Engineer: The surface in question is a helix and a neighbouring strand of an antibiotic biosynthesis monooxygenase from Actinomycetota, covered by a nanobody.

The target sequence is: MAVICTVRIPHDLEKVQQVEADNAEVMQAIMAAAQKYMTGHRRTARDGEVMDLDEFASREDYDAFIAEAAPSIRRYGELLGAPAQDTVYTVVEGG

The starting nanobody is: DVQLQASGGGSVQAGGSLRLSCVASQNLLSFSLMGWYRQVPGSQRERVALIYNDLTQLAGSVEGRFTISRDNAKNSIYLQMNNLKPEDSAVYYCRALASRDYWGQGTQVTVSS

Folding the sequences together gives this model.
């Protein structure tokens, strides 16, 4: 069954974008893993928080993404001063 | 409903150049992971190039020969392919990973010796 990971990043959008622009190697590794395993990606924002909605065809694909991207995800959290908060949901309705 | 239209393929001699274009029917480029993939019959699609905002990545086999770029005003991404080799022959597909996973229909590239 498909899963959605909510990725909560406790920073303003501008800060997140700046860190990403300044750290191409970290982002390129995450991009390479994302293109392999994700079926969807949306970024949302509110004051002081960015939330990504990352979709995968299965929990196994999510686990594979994390396994491949873990070093880069850890570095990304270090650059932002705190790890992002990930929560995985199973899609039970609406595809 | 989003549609991706890939074009610019054709036949060229080894050492030649081609430029592929992919036009999206809606403005997705600023908020999606886009890229070019290629497939030879009997093989899996392989990643050629990715673009996300101003960040790009090229597969090692094409680095230094291919360039990916975007034009947000035209809702388009491009693949400039220089110094083409016979092993670059494939169907090339563009893709946009956004709220859903969108794929274009593909454009054939054939490189003769």
């Amino acid at each position: 069954m498909a899963v959605i990971c909510t990725v909560r990043i406790p920073h303003d959008l501008e800060k997140v974008q700046q860190v990403e622009a300044d750290n191409a190697e970290v982002m390129q590794a995450i991009m390479a893993a994302a293109q392999k395993y994700m079926t969807g990606h949306r970024r949302t924002a509110r004051d002081g928080e960015v939330m990504d909605l990352d979709e995968f065809a299965s929990r196994e694909d999510y686990d594979a993404f994390i396994a491949e991207a873990a070093p880069s995800i850890r570095r990304y959290g270090e650059l932002l001063g705190a790890p992002a908060q990930d929560t995985v949901y199973t899609v039970v309705e609406g595809g | 409903d989003v549609q991706l239209q890939a074009s610019g393929g054709g036949s060229v001699q080894a050492g030649g150049s081609l430029r592929l274009s992919c036009v999206a029917s809606q403005n997705l480029l600023s908020f999606s992971l886009m890229g070019w993939y290629r497939q030879v019959p009997g093989s899996q699609r392989e990643r050629v190039a990715l673009i996300y905002n101003d960040l790009t990545q090229l597969a090692g086999s094409v680095e230094g020969r291919f360039t990916i770029s975007r034009d947000n005003a035209k809702n388009s991404i491009y693949l400039q392919m220089n110094n083409l080799k016979p092993e670059d022959s494939a169907v090339y597909y563009c893709r946009a990973l956004a709220s859903r996973d969108y794929w274009g229909q593909g454009t054939q590239v054939t490189v003769s010796s």

Analyst: All structures and binding effects here are computed estimates, still needing experimental confirmation. Numbering runs sequentially along each chain, without an antibody scheme. Each candidate is compared with the parent sequence, the best design so far.

Engineer: Evaluate L55E, in CDR2: better binder, worse binder, or equivalent?

Analyst: A worse binder, by prediction. Leu55 lies against Ala24, Met27 and Met31 of the target helix, while glutamate keeps only Ala24. A carboxylate probably suits this greasy patch poorly.

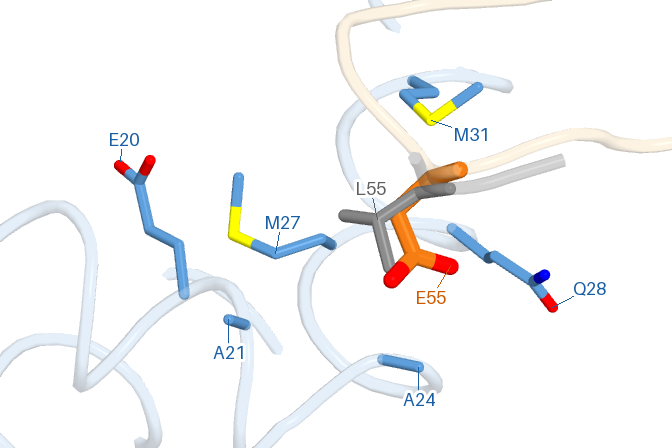
L55E beside target Ala24, Met27 and Met31, with the old side chain gray, the new one orange and target residues blue. These views use one predicted model apiece and draw its polar contacts as dashes; the text follows the consensus of the predictions, so the two can differ.

Engineer: Is the candidate with S32L and L33F in CDR1, plus Y52W in CDR2, predicted to bind more strongly?

Analyst: Yes, it appears stronger. Unlike serine, Leu32 settles against target Met31 and His41. Phe33 keeps target Gln35 but releases Met31, and Trp52 spans Met31 and Gln28. Although binder Leu55 leaves the methionines, the larger nonpolar groups plausibly cover the helix better. All three changes enter the parent sequence, with no way to divide the credit.

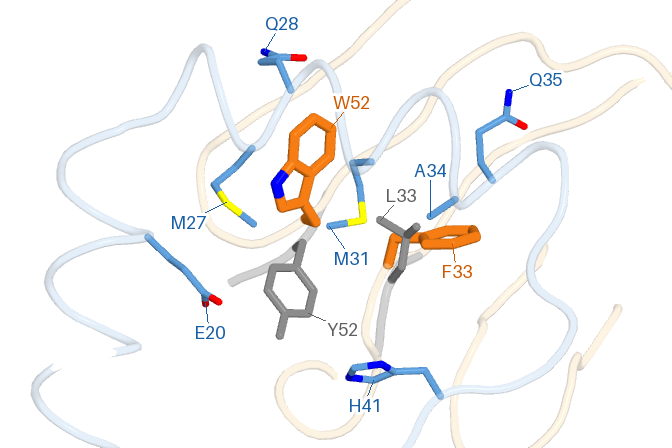
Y52W and L33F near target Gln28, Met31 and Gln35.

Engineer: Tag Q57K, in CDR2, as better, worse or a tie.

Analyst: Much worse, as modelled. Gln57 hydrogen-bonds to target Gln28, including its backbone, and rests against Ala32. Lysine only grazes Gln28, suggesting that a long, charged side chain fits badly here.

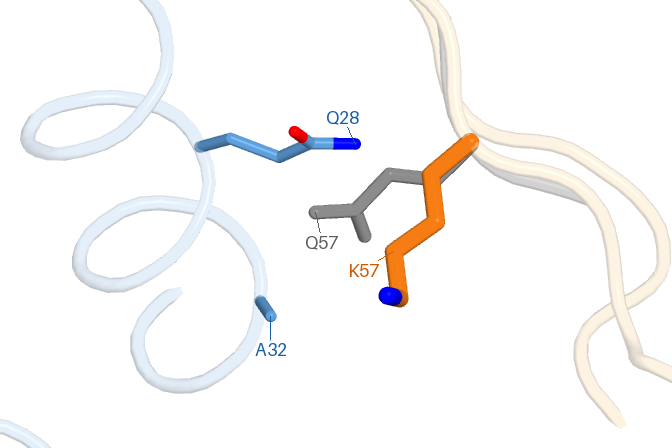
Q57K near target Gln28 and Ala32.

Engineer: Any binding benefit from L55Y and Q57F with A98T in CDR3?

Analyst: None; they are a large predicted liability. Tyr55 adds a hydrogen bond to the backbone of target Ala21, and Thr98 keeps alanine's backbone bond to target His41. But Phe57 hardly reaches target Gln28, and binder Thr56 loses its bond to that residue. The ring at 57 may be too bulky, though it isn't tested alone.

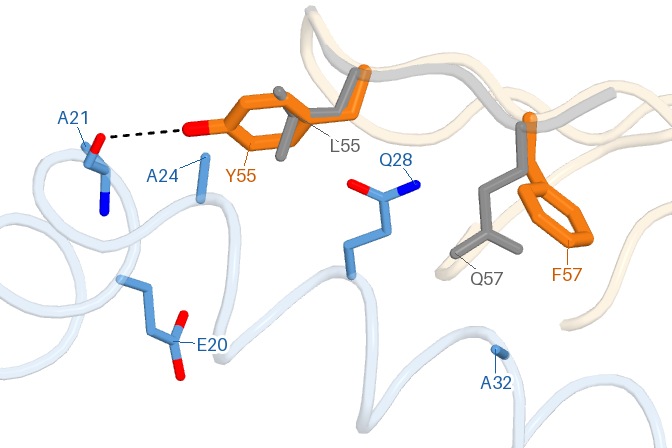
L55Y and Q57F near target Ala21, Ala24, Gln28 and Ala32.

Engineer: True or false: L97S, A98L and D101Y, all in CDR3, weaken binding.

Analyst: True, the predicted loss is large, and the candidate cannot be placed reliably on the target. In the parent sequence, Leu97 covers target Met38, Thr39 and Gly40, while Ala98 and Asp101 make backbone bonds to target His41 and Thr39. Disrupting that strand pairing is a plausible cause.

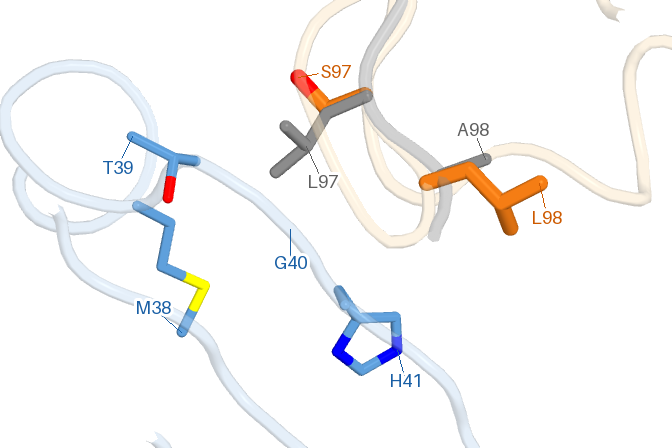
L97S and A98L, laid onto the earlier design's pose, beside target Met38 through His41.

Engineer: How would you evaluate L50F in CDR2 together with S99T and D101Y?

Analyst: As a worse binder in the model. Phe50 keeps leucine's contacts with target Met31 and Gln35. Thr99 only skims the strand, losing serine's backbone bond to target His41, and Tyr101 trades the bond to target Thr39 for one to Met38. Binder Tyr37 also loses its bond to target Gln35, so strand and helix may both be less well held.

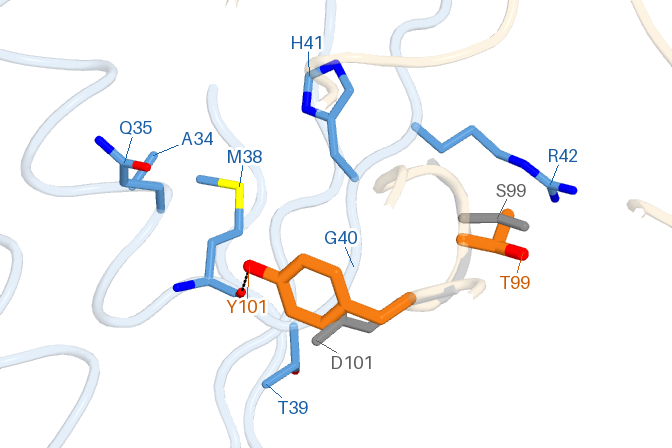
S99T and D101Y along target Met38 through Arg42.

Engineer: Are L50M, L55V and S99P together expected to bind more strongly?

Analyst: No, more weakly. Met50 and Pro99 preserve the contacts of the residues they replace, but the shorter Val55 scarcely reaches target Ala24. Binder Ala98 loses its backbone bond to target His41, perhaps because the neighbouring proline constrains the loop.

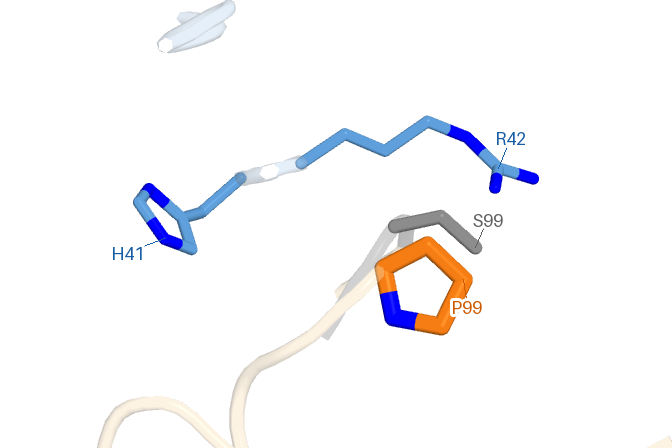
S99P beside target His41 and Arg42.

Engineer: Which tag fits F33T, W52Y and D101A: better, worse or tie?

Analyst: Worse, by a wide predicted margin. Thr33 touches target Met31 and hydrogen-bonds to Gln35, where phenylalanine simply makes contact. Tyr52 shifts from target Gln28 toward Met27, and binder Gln57 loses its bond to the Gln28 backbone. Ala101 keeps aspartate's contacts, so I suspect the reduced aromatic surface over the helix.

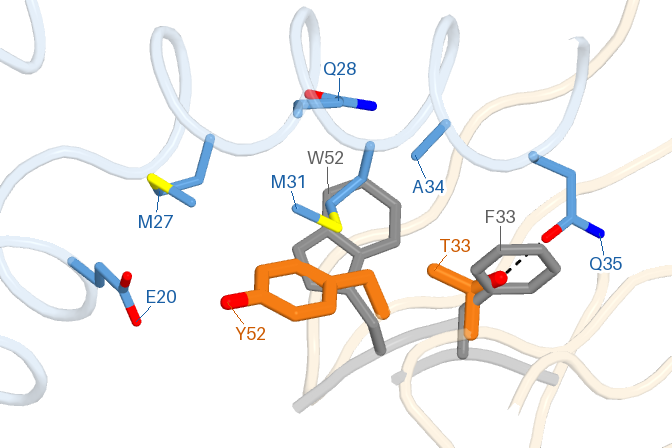
W52Y and F33T near target Met27, Gln28, Met31 and Gln35.

Engineer: Does A98G bring any binding benefit?

Analyst: Yes, a predicted benefit, and it joins the parent sequence. Glycine keeps the backbone bond to target His41, while a few contacts elsewhere disappear, so the contacts don't explain the gain. Glycine may let CDR3 meet the strand with less strain.

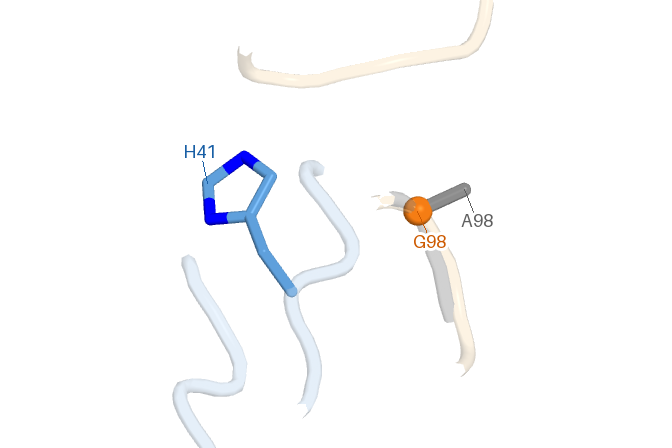
A98G beside target His41.

Engineer: True or false: L55G, Q57L and L58Y, all in CDR2, make a weaker binder.

Analyst: False, it is predicted to become stronger, and all three carry forward. Leu57 replaces glutamine's hydrogen bond with a nonpolar fit against target Gln28 and Ala32. Gly55 gives up target Ala24, and position 58 stays free of the target. Binder Asp54 now touches target Ala21, despite coming near the like-charged Glu20. The loop may seat better, but no change is isolated.

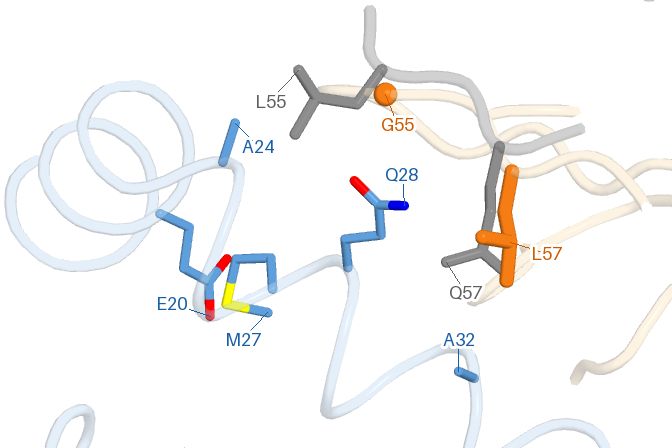
Q57L and L55G near target Ala24, Gln28 and Ala32.

Engineer: Evaluate L32M, T56A and L97S: better, worse or equivalent?

Analyst: A far worse binder, as computed. The nanobody shifts position, and none of the new residues holds a lasting contact. CDR2's Thr56 only brushes target Gln28 to begin with, so the likelier cost is removing the leucines that cover target Met31, His41 and Met38 through Gly40.

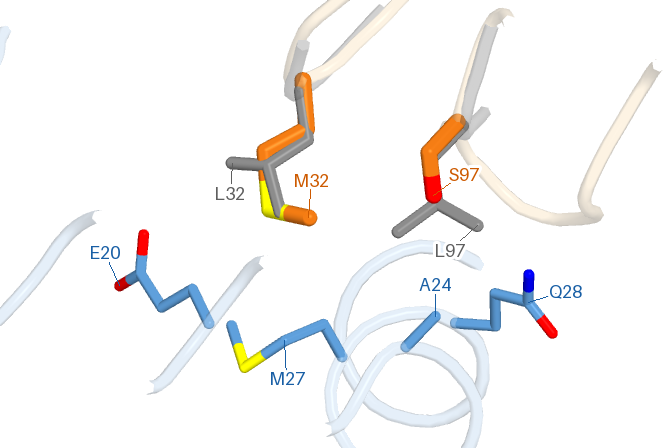
L32M and L97S, with the old binder laid onto the new pose, and target Glu20, Ala24, Met27 and Gln28 drawn.

Engineer: Is the candidate with W52V, S99D and R100Q predicted to bind more strongly?

Analyst: No, it appears far weaker. Val52 keeps target Met31 but loses Gln28. In CDR3, Asp99 stays against target Arg42 without serine's backbone bond to His41, and Gln100, like arginine, only brushes Thr39. Either loss could contribute.

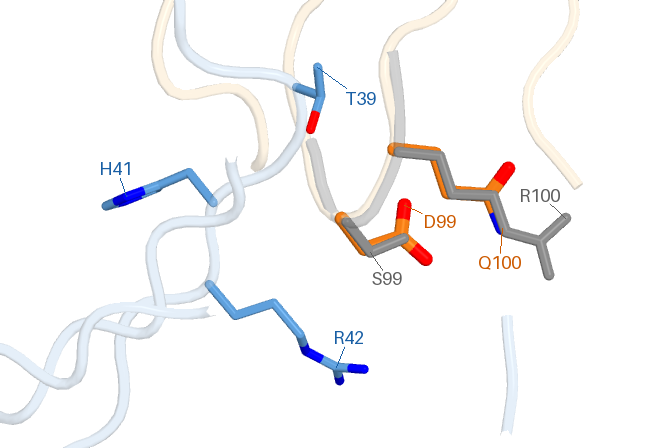
S99D and R100Q near target Thr39, His41 and Arg42.

Engineer: Tag L32V, R95M and D101L: better, worse or tie?

Analyst: Much worse, in prediction. Val32 and Leu101 retain their predecessors' contacts. Arg95, at the base of CDR3, hydrogen-bonds to the backbone of target Gln35, and methionine has no side-chain donor to replace it. That is the likeliest cause, though unproven.

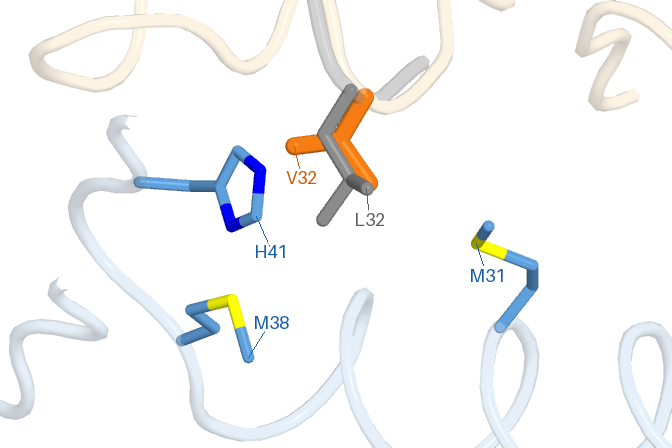
L32V near target Met31, Met38 and His41.

Engineer: Any binding benefit from L50R?

Analyst: None. It's a severe predicted liability, with no dependable docked arrangement. Leu50 sits against target Gln35, and a long, charged arginine probably cannot be accommodated in that part of the interface.

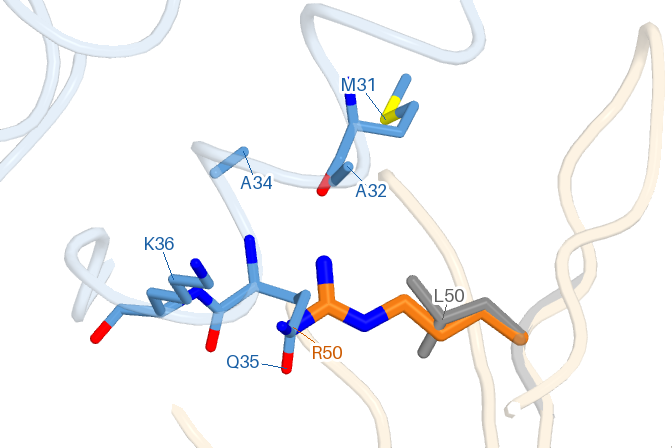
L50R, laid onto the earlier design's pose, near target Met31, Gln35 and Lys36.

Engineer: True or false: L32S, F33L and D101A weaken binding.

Analyst: True, the model has it weaker. Ser32 hydrogen-bonds to target His41 but leaves Met31, and Leu33 trades target Ala34 for Met31. Ala101 keeps only the backbone bond to target Thr39, and binder Ser99 loses target Arg42. The new hydrogen bond apparently doesn't repay the lost packing.

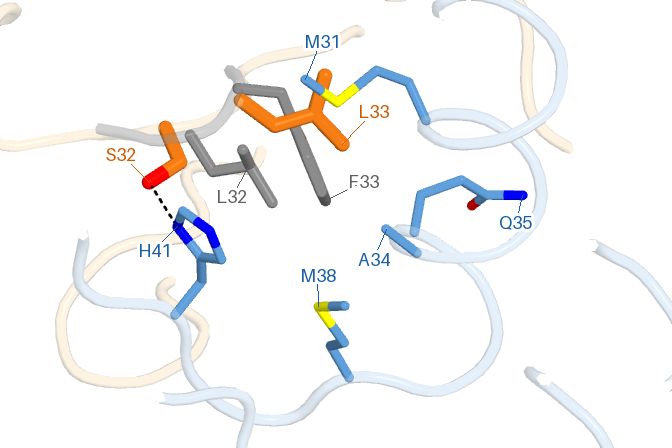
L32S and F33L near target Met31, Ala34, Gln35 and His41.

Engineer: Evaluate W52V by itself: better, worse or equivalent?

Analyst: A far worse binder, by prediction. Valine again reaches target Met31 but not Gln28, and binder Asp54 withdraws from target Ala21. This change suffices for a large loss without those at 99 and 100, suggesting that the broad indole ring seats CDR2 on the helix.

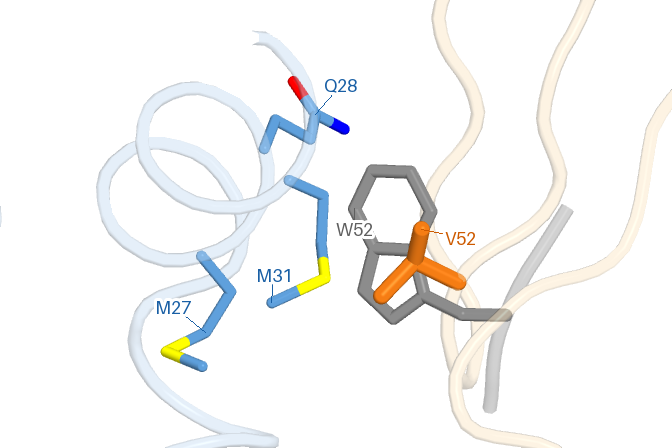
W52V near target Met27, Gln28 and Met31.

Engineer: Is the candidate with L32S, F33L and W52Y expected to bind more strongly?

Analyst: No, far more weakly, and its placement is too uncertain to read contacts from. These changes restore the starting residues where the parent sequence covers target Gln28, Met31, Ala34, Gln35 and His41. The reshaped loops may depend on that coverage.

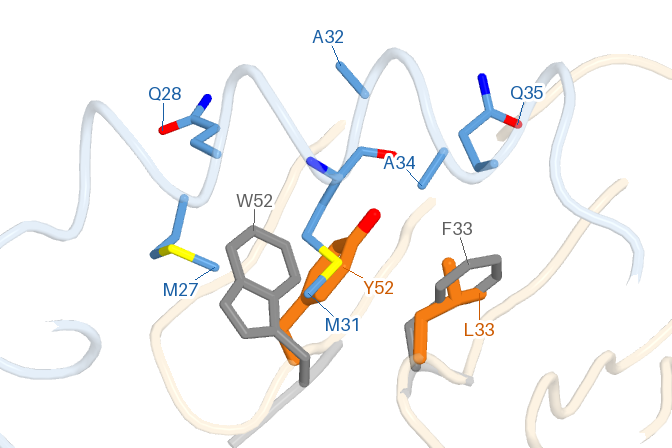
W52Y and F33L, laid onto the earlier design's pose, near target Gln28, Met31, Ala34 and Gln35.

Engineer: Which design comes out best overall?

Analyst: The one carrying S32L, L33F, Y52W, L55G, Q57L, L58Y and A98G. It is predicted to bind far better than the start, with a confidently modelled interface.

Its sequence is: DVQLQASGGGSVQAGGSLRLSCVASQNLLSFLFMGWYRQVPGSQRERVALIWNDGTLYAGSVEGRFTISRDNAKNSIYLQMNNLKPEDSAVYYCRALGSRDYWGQGTQVTVSS

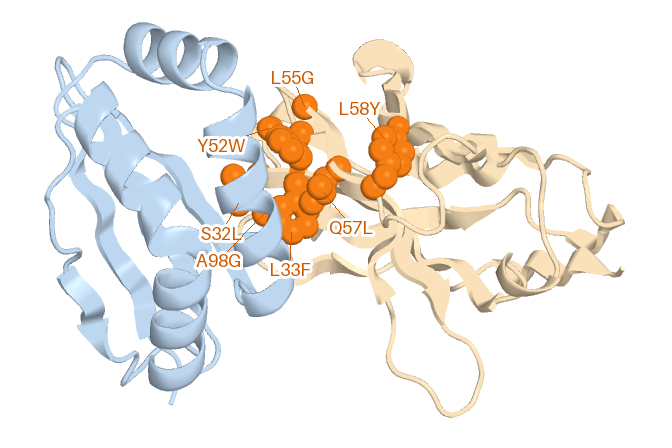
The final complex, with the target pale blue, the binder pale orange and side chains that differ from the start as orange spheres.

Engineer: What does this target want from a binder?

Analyst: Along the target helix from Gln28 to Gln35, the predictions favor nonpolar coverage from the binder's Trp52, Leu32, Phe33, Leu50 and Leu57, with tryptophan the best supported individually. Target Gln35 also takes hydrogen bonds from binder Tyr37 and Arg95.

Along the target strand, they favor binder Leu97 over Met38 through Gly40, with backbone bonds from binder Gly98 and Ser99 to target His41 and from binder Asp101 to target Thr39. Glycine at 98 is the one improvement shown in isolation.

They disfavor glutamate at binder position 55, lysine at 57, arginine at 50 and a small side chain like valine at 52. Candidates that remove Leu97 or Arg95 also fare badly, though always alongside other changes. An added hydrogen bond is no guarantee of better predicted binding when packing is given up elsewhere.